Scientist: The target is a DUF3870 domain-containing protein: MSRSNSLVMTAGFAEFPKDTSLHEVYRMIGCVMIVDKETETIHDISFTFVMELSNQFLANLLRGVSLRNGLDEVRKRLKESIKVPGVGAIQYAIQQAYDRYCELK

The starting minibinder is: ESLVRRAIRAYRKLAARELPDIAQGFVDFLEEARERGLERQADRFLEAIARRKNSEAGKIYQRAMALQ

Predicted starting complex, target first:
């Protein structure tokens, strides 16, 4: 059985809060999430930050995380590792991608 | 023709031929972005994905666009 039959790819946009410097610089952040629906884990995830280190850090932080309890584990890992304004927009973009995944599974 | 329109066509081909579940959710996202007037943002989003060649999303992008 091909592993590609278990993967679902979704995406979401989020706008940074208007009162942050990230809004003035980026306005929006995008998230692409690939979920393995058999294990309900994040197979891979990518973001649209200009700095590749930020995209890579977030991908490494979240790869393999379980979605069995929705985004609880994702939020925990972000809260523990990301201490800057704008983390809410990252969470929101992931939430949009997750909601679309739930519609497709 | 915009990148997002070309990508939608490419991902639909990919879904029909090889990867139905993986491509359909992304097609739906791109179509919604166009309907909301976010075509330029979707173009930039696709360009960012295309640059991440080592990511799964980047690999899938290259595979889809090769079907054009």

Colleague: Every structure and every effect on binding here is a computational prediction, not a measurement.

Scientist: Is mutating the binder with F26Y and E32V beneficial, detrimental or neutral?

Colleague: Strongly detrimental, by prediction. In helix 2, F26 rests against target M9 and A11, and E32 forms a salt bridge with target R100. The variant has no reliable pose; burying a hydroxyl or removing the charge could each be responsible.

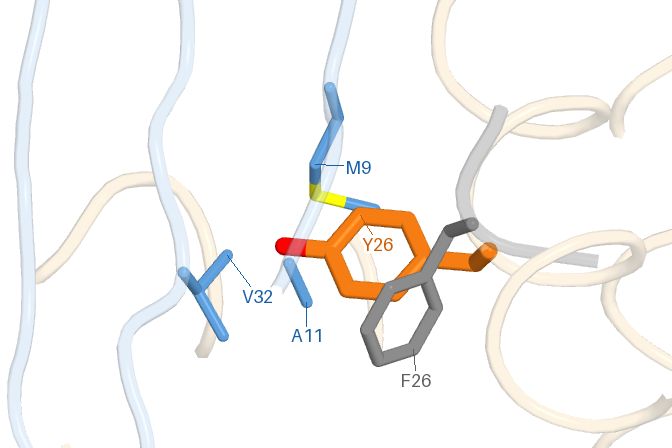
F26Y overlaid on the parent's pose near target M9, A11 and V32, with the old side chain gray, the new orange and target residues blue. Dashes in these pictures mark polar contacts in a single prediction; the text goes by what most predictions agree on, which may be fewer bonds.

Scientist: The I22Q, F29L, E56K variant binds about as well as the parent sequence. True or false?

Colleague: False; predicted binding is far worse, with no dependable placement. In helix 2, I22 meets target L7, and F29 covers target A11, G12, F13 and R100. In helix 4, E56 hydrogen-bonds to target D44's backbone. Any of these contacts might suffer.

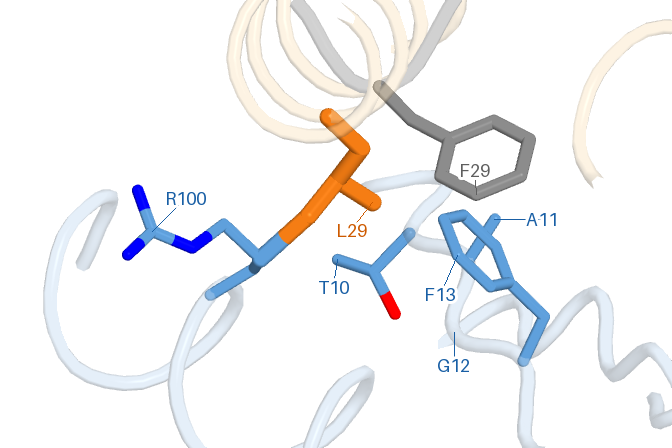
F29L beside target A11, G12, F13 and R100.

Scientist: Should I expect F29N, R52N and E56K to leave binding intact?

Colleague: Expect a large change for the worse, with no settled pose. A small polar group replaces the F29 ring, position 56 reverses charge, and the binder's loop residue R52 gives up the charge that pairs with target E52.

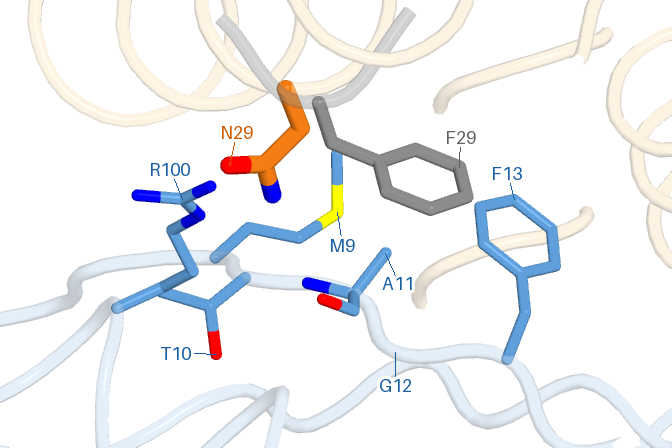
F29N beside target A11, F13 and R100.

Scientist: Are D21G and I22L expected to increase affinity?

Colleague: Yes, an increase is expected, and this becomes the parent sequence. In helix 2, position 21 loses its salt bridge to target K37 and just grazes target L7 and V8. L22 keeps the target L7 contact and adds a backbone hydrogen bond with target M9. Glycine may let the backbones approach, but neither mutation is tested alone.

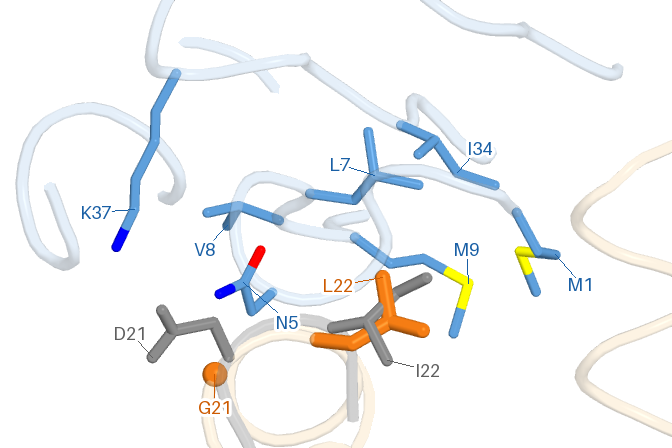
D21G and I22L near target L7, V8, M9 and K37.

Scientist: Which label fits L22Y with F29L: beneficial, detrimental or neutral?

Colleague: Detrimental, with a large predicted loss and no trustworthy pose. Tyrosine may be too bulky beside target L7, while leucine offers target F13 less surface than a ring does.

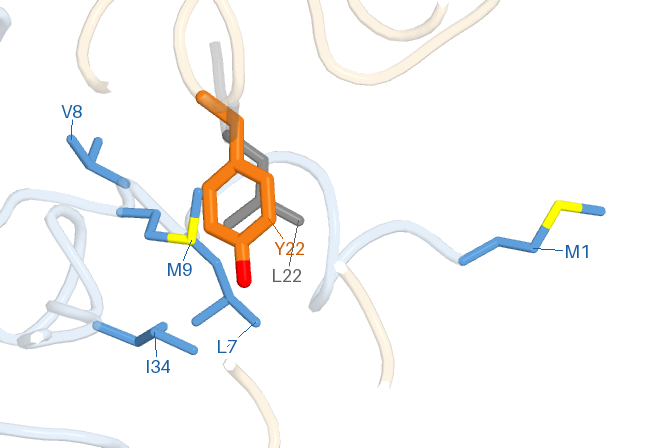
L22Y near target L7, M9 and I34.

Scientist: True or false: F29T, A50K and E56K leave binding about equal?

Colleague: False; modelled binding is much weaker. T29 hydrogen-bonds to target A11's backbone but loses target G12, F13 and R100. K56 lies against target I34 and H43, without the bond to target D44. Position 50, in helix 3, makes no lasting contact either way. The new contacts seem a poor exchange.

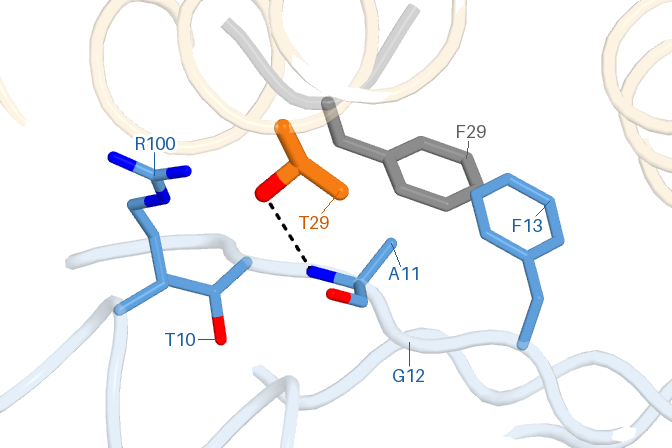
F29T beside target A11, G12, F13 and R100.

Scientist: Do L22E, R52N and E56P preserve binding or change it?

Colleague: They are predicted to weaken it severely, leaving the pose uncertain. Plausible costs are a charge beside hydrophobic target L7, a lost salt bridge to target E52, and proline disturbing helix 4.

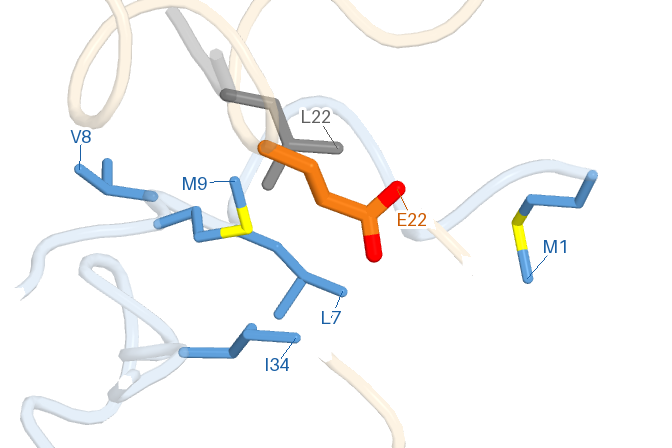
L22E near target L7, V8, M9 and I34.

Scientist: Should affinity rise with L22E, A48S and R52N?

Colleague: No; a steep drop is expected. The mutations at 22 and 52 recur without the proline, and serine adds polarity where helix 3 meets target T48. With no reliable structure, their shares are unclear.

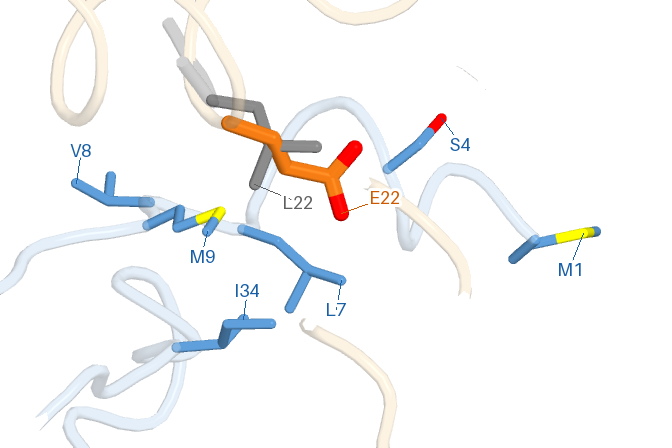
L22E near target S4, L7 and M9.

Scientist: How would you label F29V, F45W and R52E?

Colleague: Highly detrimental in the prediction. V29 keeps its neighbors, but W45 in helix 3 trades target F13 for M28, and reversing the binder's charge at 52 breaks the salt bridge to target E52. Despite some new packing elsewhere, binder A48 and I49 lose their contacts, and F26 loses a backbone bond to target M9. The larger ring may displace helix 3.

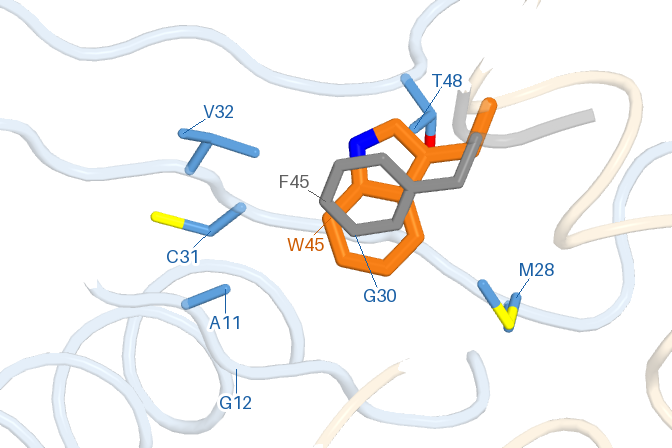
F45W among target A11, M28, G30, V32 and T48.

Scientist: Suppose I claim that G21E with L22E matches the parent sequence.

Colleague: False; computed binding is far poorer, with no convincing pose. Two acids now occupy positions that face target L7 and V8 in the parent, where shedding water would probably be costly.

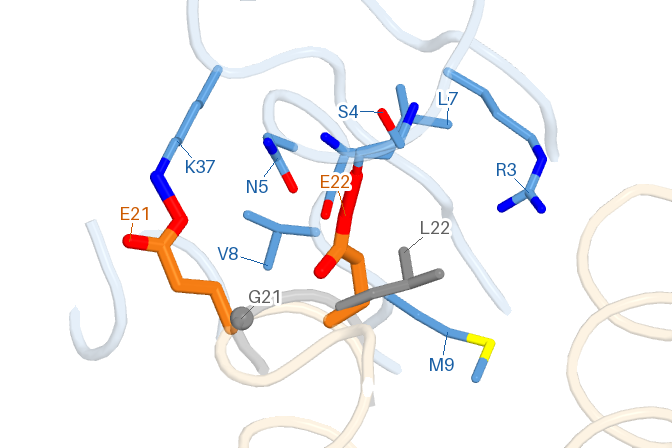
G21E and L22E near target L7, V8, M9 and K37.

Scientist: Would G21L, Q41I and R52F leave binding intact?

Colleague: No, predicted binding falls sharply and the placement is unresolved. Leucine may crowd target L7 and V8, and phenylalanine cannot form the salt bridge with target E52. Q41, in helix 3, only brushes target F13 and M28, so its part is hard to read.

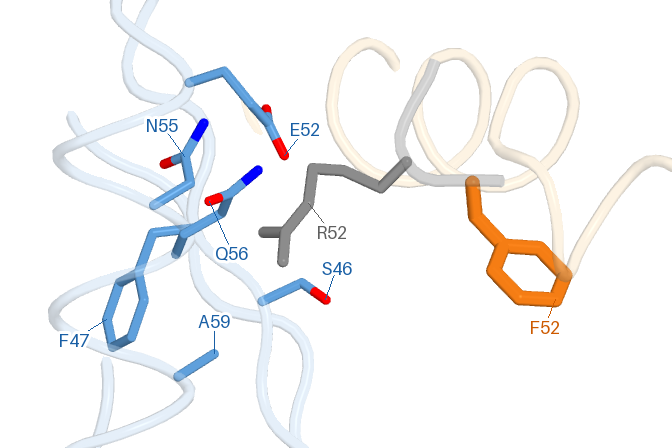
R52F overlaid on the parent's pose near target E52 and N55.

Scientist: Is higher affinity expected from L38Y, A42S and A57K?

Colleague: No; much lower affinity is expected, without a clear pose. Loop residue L38 and helix 3's A42 hardly reach target F13. A57 in helix 4 sits against target V32, where a long, charged lysine may not fit.

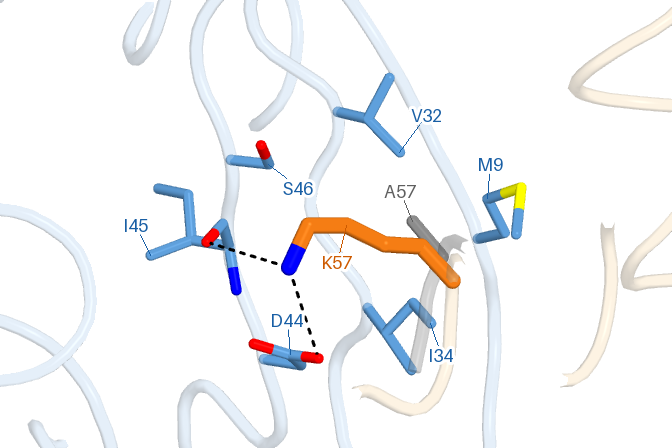
A57K near target V32, I34 and D44.

Scientist: Beneficial, detrimental or neutral for L22Y, Q41L and F45N?

Colleague: Predicted to be very detrimental, with no firm placement. F45 spans target A11, F13, G30, C31, V32 and T48, which small, polar asparagine is unlikely to cover. The other two mutations may contribute.

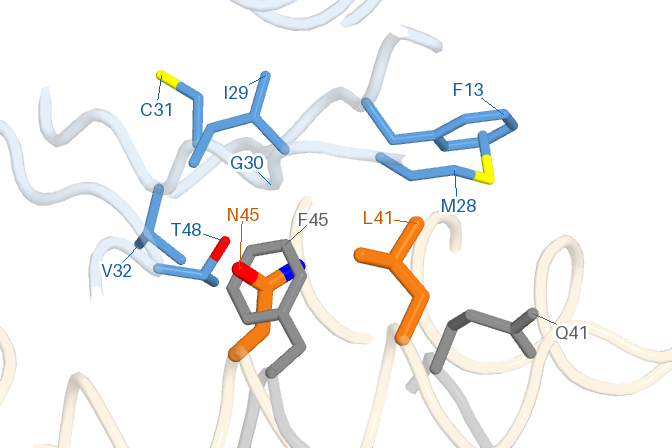
F45N and Q41L near target F13, M28, V32 and T48.

Scientist: The Y11K, D28E, F45P variant binds like the parent sequence. True or false?

Colleague: False; it is modelled as far weaker, and its pose is doubtful. Proline removes the F45 ring and may kink helix 3. Helix 1 also loses the Y11 ring that touches target M9. D28, in helix 2, only skims target R100 and L104.

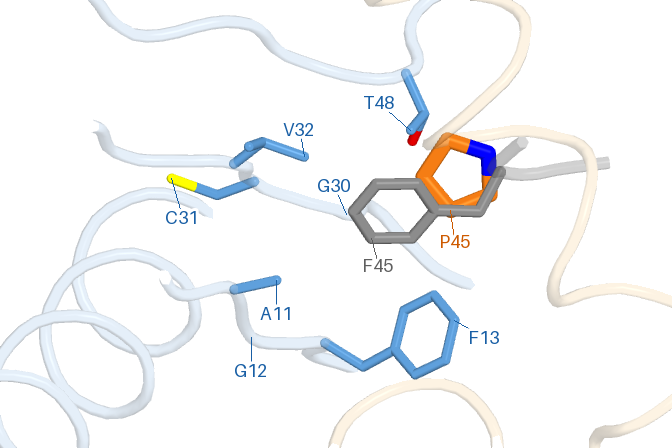
F45P overlaid on the parent's pose near target F13, G30 and V32.

Scientist: Should I expect L22M, F26M and F45D to change binding?

Colleague: Yes, expect a change for the worse. M22 contacts target L7, M9 and I34, but M26 keeps only target M9, and D45 swaps broad packing for a hydrogen bond to target S46. Binder Y11, E56 and A57 lose contacts too. Reduced hydrophobic coverage is a likely cause.

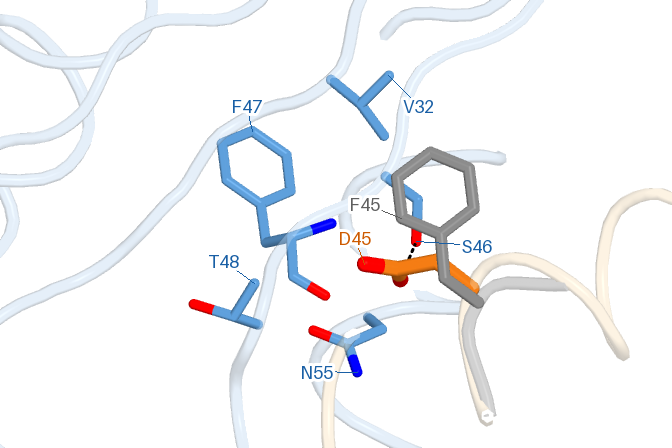
F45D, with the parent overlaid on the new pose, near target V32, S46 and T48.

Scientist: Are G37M, L38S and Q41E expected to raise affinity?

Colleague: Yes, a large increase is expected, making this the parent sequence. In the loop, M37 reaches target F13 where glycine has no steady contact, while S38 gives up a faint one. E41 forms a salt bridge with target R27. The pose shifts: L22 gains target I34 and F29 gains target M9 and V32, while target M9 loses its contact with Y11 and its backbone bonds to L22 and F26. The added packing and charge pairing may both help.

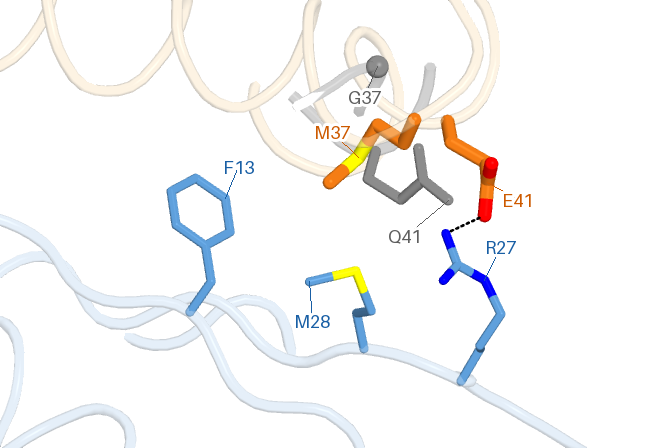
Q41E and G37M beside target F13, R27 and M28.

Scientist: Which label suits G25A, F26L and E41D?

Colleague: Detrimental, by a wide predicted margin, so the parent sequence stays. D41 retains the bridge to target R27, and A25 in helix 2 only grazes the target, but L26 loses target V32. The pose shifts, costing L22, F29 and E32 contacts while F45, R52 and A57 gain some. Helix 2 may be seated less well.

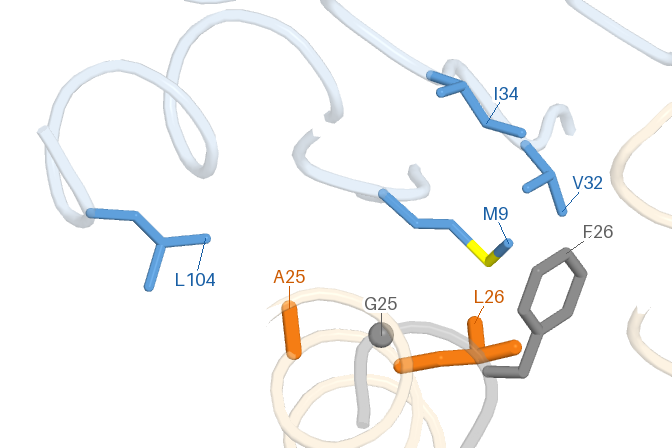
F26L and G25A near target M9, V32 and L104.

Scientist: Which design is best overall?

Colleague: The one carrying D21G, I22L, G37M, L38S and Q41E, predicted to bind far better than the start, with a confidently modelled interface: ESLVRRAIRAYRKLAARELPGLAQGFVDFLEEARERMSEREADRFLEAIARRKNSEAGKIYQRAMALQ

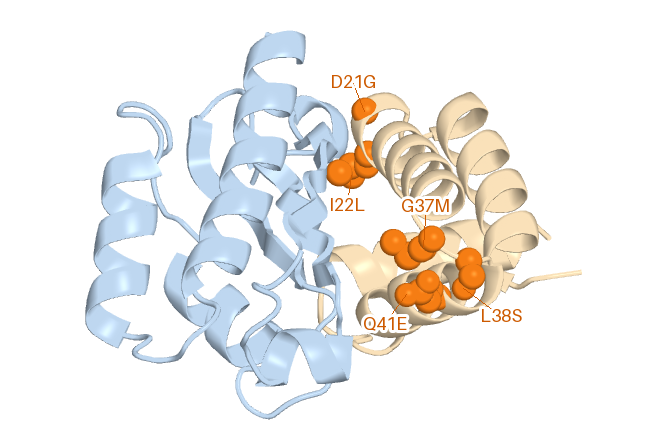
The final complex, with the target pale blue, the binder pale orange and side chains that differ from the start as orange spheres.

Scientist: What does this target want from a binder?

Colleague: The predictions favor hydrophobic cover for its strands. Binder F26, F29 and F45 together span target M9, A11, F13, M28, G30 and V32. Around them, the favored design has glycine at 21, bonding to target M9's backbone, leucine at 22 against target L7 and I34, and methionine at 37 on target F13. Acids line the edge: E41 pairs with target R27, E32 with target R100, and E56 hydrogen-bonds to target H43 and D44.

Because mutations always come in groups, individual preferences are inferences. Still, the predictions argue against replacing the three phenylalanines, putting charge or an aromatic ring at 22, or giving up R52 or E56.